Interviewer: What surface does this nanobody cover on its target, a MarR family protein from Alphaproteobacteria? Both chains are numbered sequentially, without antibody numbering.

Target: MQKKALDGYISYALATAHRSVDMSIKARLKKHGVQLEAWRIMECLNAENHLTMGALAKAVLINPPTLSKLVDRMVSDGLVHRLIAVSDHRQINLLLTDLGRHRMLKIRKDVEDQDEVLIGKLDGREQSVLIDLLFKLSN

Starting nanobody: EVQLVESGGGLVQPGGSLTLSCAASGFSISNYIMAWYRQAPGKKRELVAFIRRRGSTNYMDSVKGRFTISRDNAKNSVYLQMNSLRAEDTAVYYCAALDFYLFRPSWGQGTLVTVSS

Predicted structure:
Amino acid sequence: MQKKALDGYISYALATAHRSVDMSIKARLKKHGVQLEAWRIMECLNAENHLTMGALAKAVLINPPTLSKLVDRMVSDGLVHRLIAVSDHRQINLLLTDLGRHRMLKIRKDVEDQDEVLIGKLDGREQSVLIDLLFKLSN
Amino acid sequence: EVQLVESGGGLVQPGGSLTLSCAASGFSISNYIMAWYRQAPGKKRELVAFIRRRGSTNYMDSVKGRFTISRDNAKNSVYLQMNSLRAEDTAVYYCAALDFYLFRPSWGQGTLVTVSS
Repeated sequence: MQKKALDGYISYALATAHRSVDMSIKARLKKHGVQLEAWRIMECLNAENHLTMGALAKAVLINPPTLSKLVDRMVSDGLVHRLIAVSDHRQINLLLTDLGRHRMLKIRKDVEDQDEVLIGKLDGREQSVLIDLLFKLSN
Repeated sequence: EVQLVESGGGLVQPGGSLTLSCAASGFSISNYIMAWYRQAPGKKRELVAFIRRRGSTNYMDSVKGRFTISRDNAKNSVYLQMNSLRAEDTAVYYCAALDFYLFRPSWGQGTLVTVSS
């Protein structure tokens, strides 16, 4: 096993684990032709309305300029509707279209299956500890 | 307004059973991992069980085989069936919705379970 200069840092270990998990989810999303971040946008819009662009960018883990371009593509693809809030020109209300909702639900089944595979690498105690540690490290 | 309201706690003898309920309002539990935590006097809050969106479950070792978590998305409710209760199960039990994209659980107020002769 090759020892690397970064192996002693927990922040690096978390980054590599995150990348590995993301790659497995992205592989499932390939057959649906949907970027991971686009699917996350659809899930967020299905779960709640009236998010600001800043709040949505935080929730889907990308910066606001990248989010804006992705949203423009999703509007062009008919997955979301853009509504203009009259009272605040910086706030953009987004709604999931019927097409967007239908596609989000089909993708969700595969993502949930892959999430079960990932969690299945851990026993029950390990899963509980992981959830607790993720909340501790994120707050 | 987002709320989680626990109920079903009480005094029970060792070996007895209780069913805890958690009613959610202001949001749909169908979008969340739902969990039960407990906190005994002088102890840290600990994760007891959780249930994912599609129903797969997970339990802490000391309650496995005795407790069953379940969800009813149509009633927007989560349950904890507790059997073969022991004195060490005495705690305030909390329902939680785990929201990783906001990086915090949303908590209920808790329901007290006392296991005593």

Designer: It covers a mostly helical surface. The binder's CDR2 loop meets an acidic stretch at the target's Glu112, Asp113 and Glu116, while CDR3 lies against the target's hydrophobic Ile131, Leu134 and Phe135. Every structure here is predicted, and every outcome is inferred from those models rather than measured.

Interviewer: With that as the baseline, how does I33A+R52G fare?

Designer: It ranks worse and cannot be placed reliably. The binder's Ile33, in CDR1, has no steady contact, but Arg52 in CDR2 reaches the target's Glu116, Ile119 and Gln127. Losing that side chain plausibly hurts, though the two swaps cannot be separated.

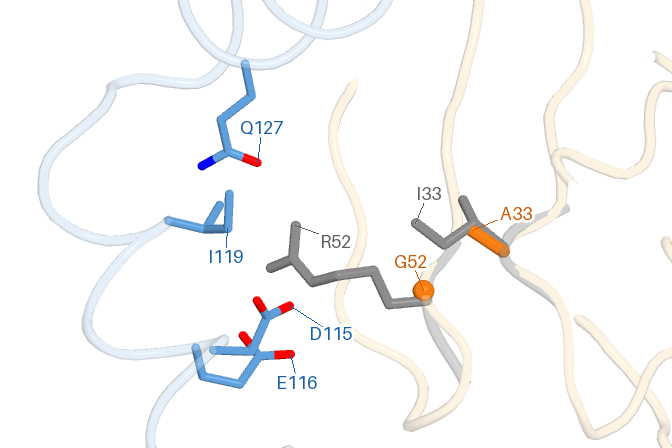
R52G+I33A near target Asp115, Glu116, Ile119 and Gln127, with old side chains gray, new ones orange and target residues blue. Throughout, dashed lines are the polar contacts of just the one model drawn; the text counts only contacts that most of the models share.

Interviewer: What about Y32H+D99I?

Designer: This variant ranks better and becomes the baseline. Neither residue at binder position 32 holds a contact, and position 99 in CDR3 only grazes the target's Phe135 either way. Removing a charge beside a hydrophobic patch might help, but the contacts don't explain the gain.

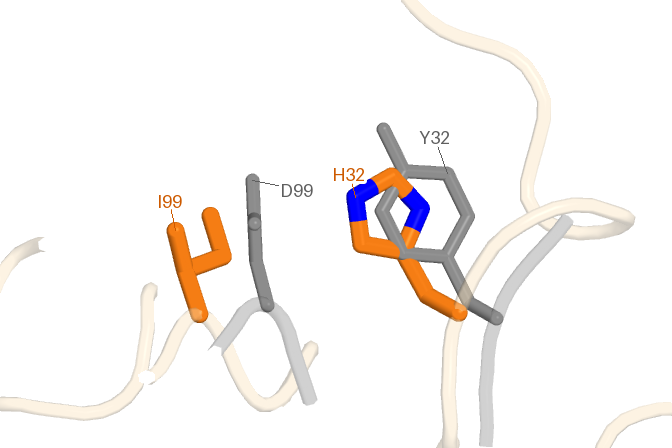
The binder swaps D99I+Y32H, with no target residue close enough to draw.

Interviewer: And Y101E+P105V, both in CDR3?

Designer: That ranks far worse, with no dependable pose. In the baseline, Tyr101 rests on the target's Ala59 and Pro105 on its Phe135. Trading a ring for a charge could spoil the packing, or losing proline could loosen the loop.

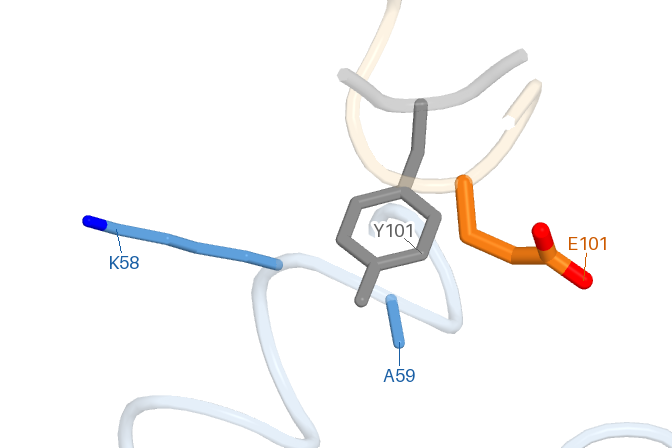
Y101E beside target Lys58 and Ala59.

Interviewer: How does N31D+F103P compare?

Designer: It ranks worse. The binder's Asp31, in CDR1, gains a salt bridge to the target's Arg108. However, Pro103 gives up phenylalanine's packing against target Ser138 and its backbone hydrogen bond to Asn139. Proline restricts the backbone and lacks an amide hydrogen, so its cost may outweigh the new bridge.

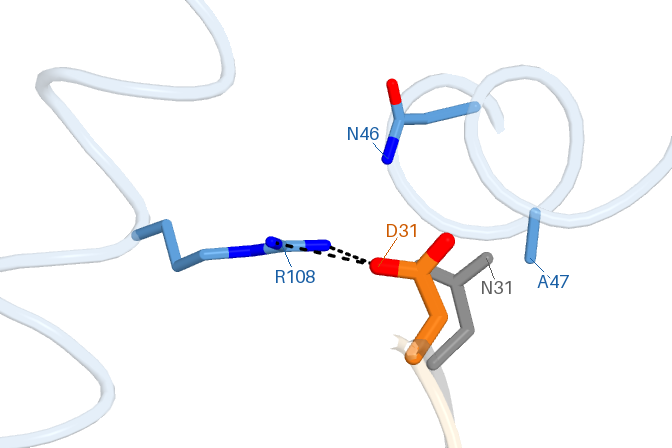
N31D with target Asn46, Ala47 and Arg108.

Interviewer: What happens with N31D+H32Y+R52G+F103P?

Designer: The variant ranks far worse, and the binder shifts. Its Asp31 engages the target's Asn46 and Arg108, and its Tyr32 meets Ala47. Yet Gly52 loses the salt bridges to target Asp115 and Glu116, and Pro103 again releases Ser138 and Asn139. Extra CDR1 contacts apparently cannot compensate.

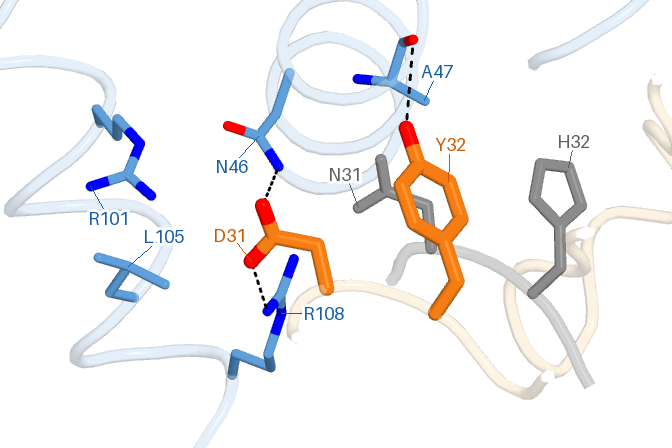
N31D+H32Y among target Asn46, Ala47, Arg101, Leu105 and Arg108.

Interviewer: What does P105R do alone?

Designer: It ranks about the same, so the baseline keeps proline. Arginine preserves the contact with the target's Phe135 and adds a salt bridge to Asp132. That attraction may only repay the cost of immobilizing a flexible, well-hydrated side chain.

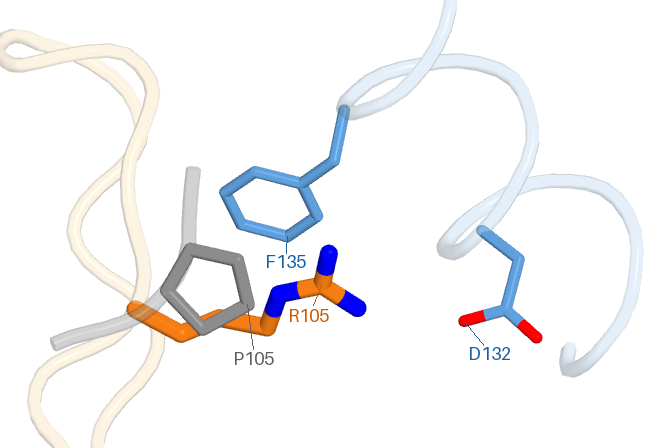
P105R next to target Asp132 and Phe135.

Interviewer: And F50H+R54Y+S56F+N58R, across CDR2?

Designer: These rank far worse together, leaving the placement uncertain. The baseline's Phe50 lies against target Gln127 and Ile131, its Arg54 pairs with Glu112 and Asp113, and its Asn58 hydrogen-bonds to Gly124 and Ser128. Packing, charge pairing and hydrogen bonding are all disturbed, so no single swap takes the blame.

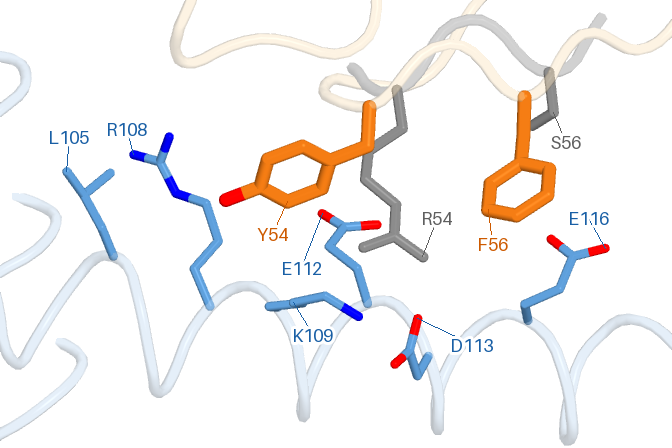
R54Y+S56F facing target Leu105, Arg108, Lys109, Glu112, Asp113 and Glu116.

Interviewer: Where does R52Y land?

Designer: It ranks better and is carried forward. Tyrosine gives up arginine's salt bridges to target Asp115 and Glu116, but stays against Ile119 and hydrogen-bonds to Gln127. Meanwhile, the binder's Arg54 picks up Glu116. A ring with a polar tip seems to suit this partly hydrophobic spot, with a neighbor handling the charge.

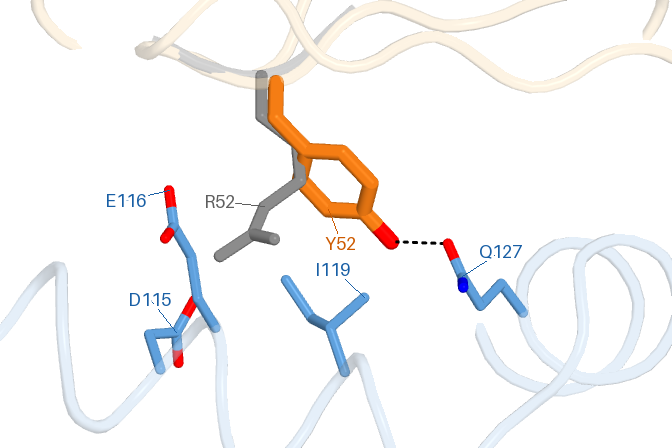
R52Y with target Asp115, Glu116, Ile119 and Gln127.

Interviewer: What of N31D+Y52L+Y101P+F103V?

Designer: This one ranks far worse and finds no convincing pose. Three binder rings disappear: Tyr52 from the target's Ile119, Tyr101 from its Lys58 and Ala59, and Phe103 from its Ser138. The smaller replacements may fill those spaces poorly, though their separate effects are unknown.

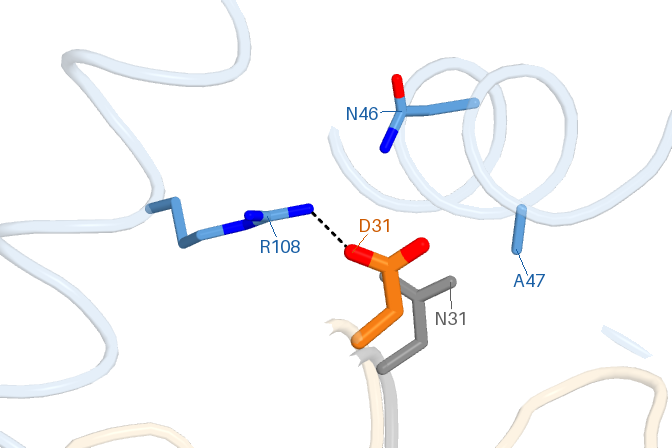
N31D near target Asn46, Ala47 and Arg108.

Interviewer: How about L98W in CDR3?

Designer: Tryptophan ranks far worse. The binder's Leu98 fits against target Ile131 and Phe135, whereas Trp98 meets Leu134 and Phe135 in a shifted pose. The binder's Phe100 loses Phe135, and its Phe103 loses Ser138 and Asn139. The larger ring probably pushes its neighbors out of place.

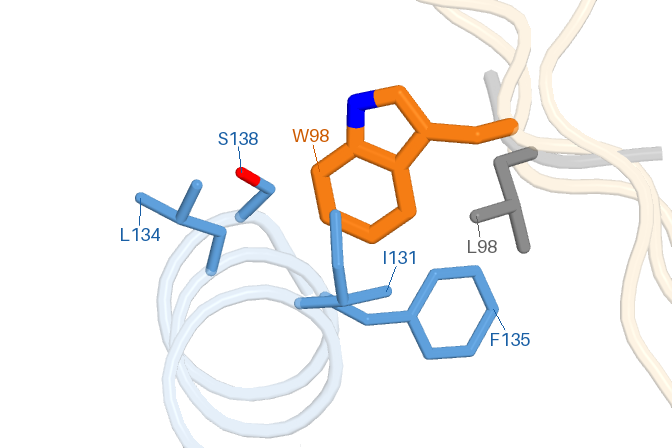
L98W beside target Ile131, Leu134, Phe135 and Ser138.

Interviewer: And Y59G+I99L+F103M+R104Y?

Designer: The combination ranks far worse. Binder positions 59, 99 and 104 only skim the target beforehand, while Met103 fails to keep phenylalanine's hold on target Ser138 and Asn139. New contacts form elsewhere, but CDR2 loses hydrogen bonds and binder Pro105 leaves Phe135, suggesting a widespread disturbance.

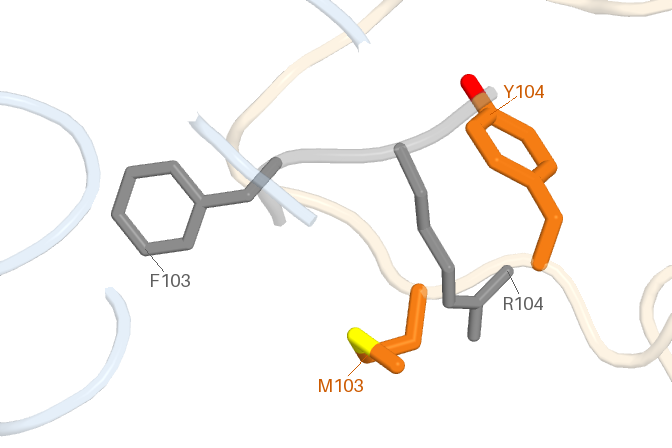
The binder swaps F103M+R104Y, with no target residue near enough to show.

Interviewer: What comes of N58T+L98Y+I99T+F103L?

Designer: It ranks far worse, without a trustworthy placement. Threonine may not reproduce the hydrogen bonds from binder Asn58 to target Gly124 and Ser128, and tyrosine may crowd position 98, as tryptophan seems to. With the binder's Ile99 and Phe103 also replaced, the cause stays open.

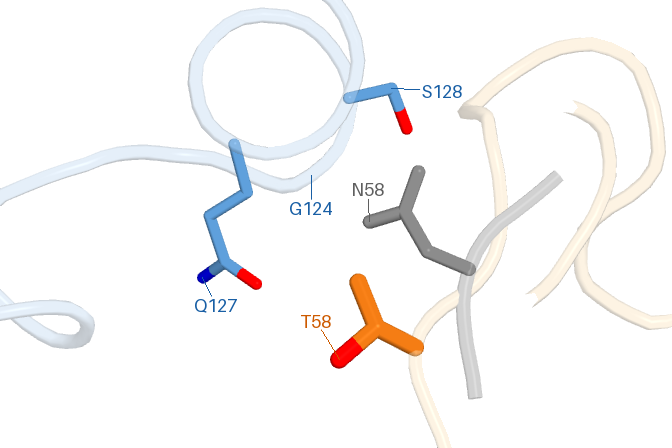
N58T with target Gly124, Gln127 and Ser128.

Interviewer: How does H32Y+Y101R+F103M+P105R do?

Designer: It ranks better, giving a new baseline. The binder's Met103 keeps the contacts with target Ser138 and Asn139 and also reaches Leu134 and Phe135, while its Arg105 adds the Asp132 salt bridge. Binder Arg101 only brushes target Glu48 and Ala59, and Tyr32 makes no lasting contact. Flexible methionine may mold to the hydrophobic patch, but it loses contact in the earlier combination, and P105R alone changes little. The credit belongs to the set.

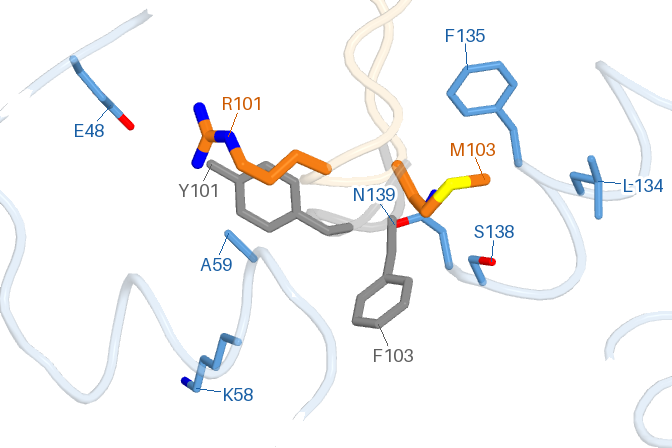
F103M+Y101R with target Glu48, Lys58, Ala59, Leu134, Phe135, Ser138 and Asn139.

Interviewer: What about R53T+R101Y+M103G+R105P?

Designer: That variant ranks far worse, and its pose moves. The binder's Thr53 escapes arginine's repulsion from target Arg108, but trades a salt bridge with Glu112 for hydrogen bonds. Although Tyr101 regains target Ala59, Gly103 and Pro105 surrender most of their positions' contacts around Phe135, which may be the greater cost.

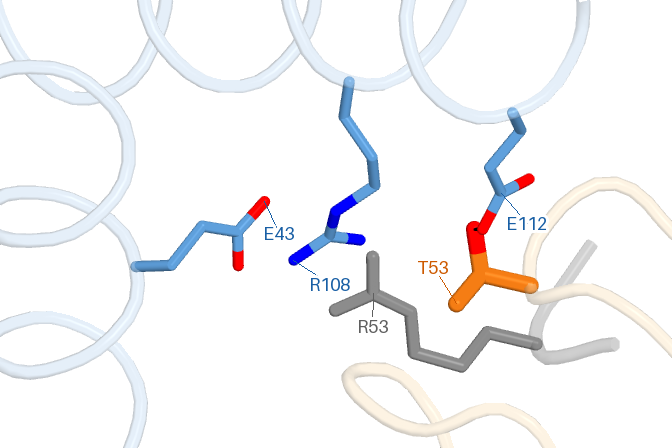
R53T among target Glu43, Arg108 and Glu112.

Interviewer: And S56H in CDR2?

Designer: The ranking is essentially unchanged, so serine stays. The binder's Ser56 has no steady partner in this baseline, while histidine leans on the target's Glu116 and hydrogen-bonds to it. That bond may merely replace one with water.

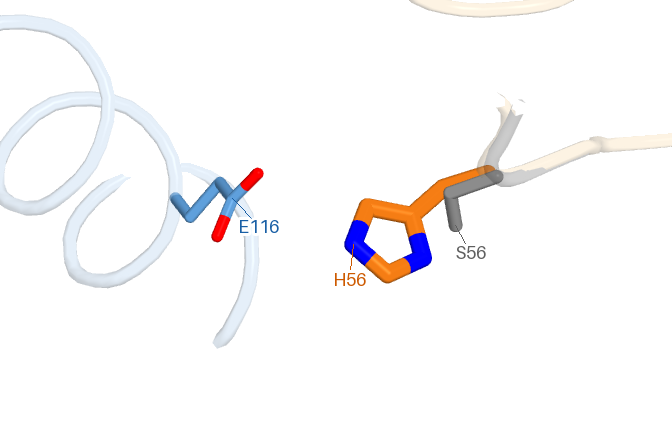
S56H beside target Glu116.

Interviewer: What is the effect of R105L?

Designer: Leucine ranks far worse, and no reliable pose emerges. The binder's Arg105 both lies against target Phe135 and pairs with Asp132, which leucine cannot do. Since proline serves earlier baselines without a charge, either leucine's shape suits the loop poorly or this version of CDR3 depends more on the bridge.

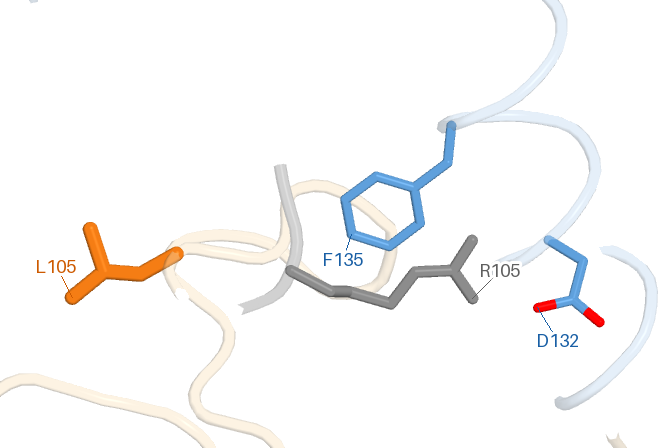
R105L near target Asp132 and Phe135.

Interviewer: And Y59I+R105N?

Designer: The pair ranks far worse, with its placement unresolved. The binder's Tyr59 has no steady contact, and asparagine lacks arginine's reach and charge for target Phe135 and Asp132. Position 105 is the likelier cause, though Tyr59 could support CDR2 internally.

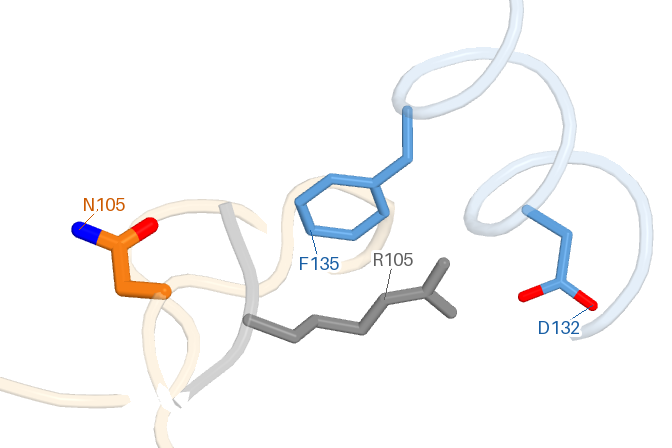
R105N with target Asp132 and Phe135.

Interviewer: How does S56D turn out?

Designer: It ranks far worse. Where serine makes no steady contact, aspartate puts a negative charge near the target's Glu116. Because the larger histidine is tolerated, repulsion is a likelier explanation than crowding.

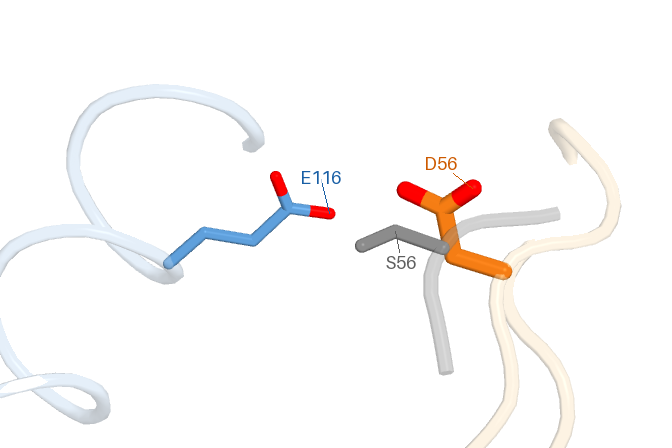
S56D next to target Glu116.

Interviewer: Which design is best overall?

Designer: The one carrying R52Y+D99I+Y101R+F103M+P105R, with position 32 back at tyrosine. It ranks far better than the start, and its interface is predicted with confidence.

Final nanobody: EVQLVESGGGLVQPGGSLTLSCAASGFSISNYIMAWYRQAPGKKRELVAFIYRRGSTNYMDSVKGRFTISRDNAKNSVYLQMNSLRAEDTAVYYCAALIFRLMRRSWGQGTLVTVSS

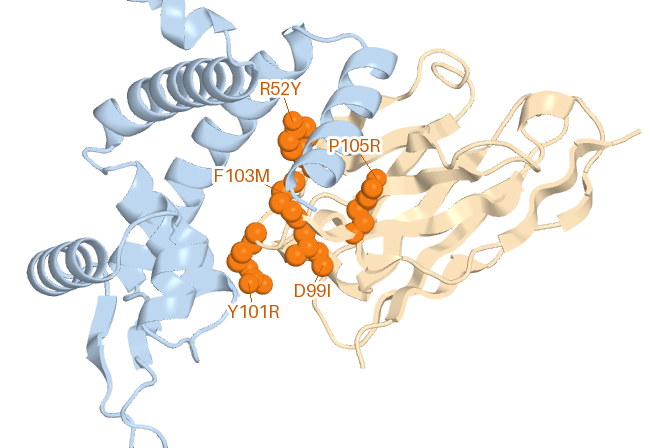
The whole final complex, with the target pale blue, the binder pale orange and side chains that differ from the start as orange spheres.

Interviewer: So what does this target want from a binder?

Designer: The predictions favor two anchoring regions. In CDR3, Leu98, Phe100 and Met103 supply hydrophobic packing around the target's Phe135. The backbone at binder position 103 bonds to target Asn139, and Arg105 both covers Phe135 and pairs with Asp132.

In CDR2, they favor positive Arg53 and Arg54 facing the target's acidic Glu112 and Asp113, and aromatic Phe50 against its Gln127 and Ile131, with framework Leu47 nearby on target Ser128. Tyrosine is preferred to arginine at binder position 52, although it is not among the final model's steady contacts.

They disfavor a bulky ring at 98, a negative charge at 56 and leucine in place of Arg105. Combinations that strip position 103 of its contacts also rank worse, even when new contacts appear elsewhere, so the predictions favor keeping both anchors seated over adding bonds around them.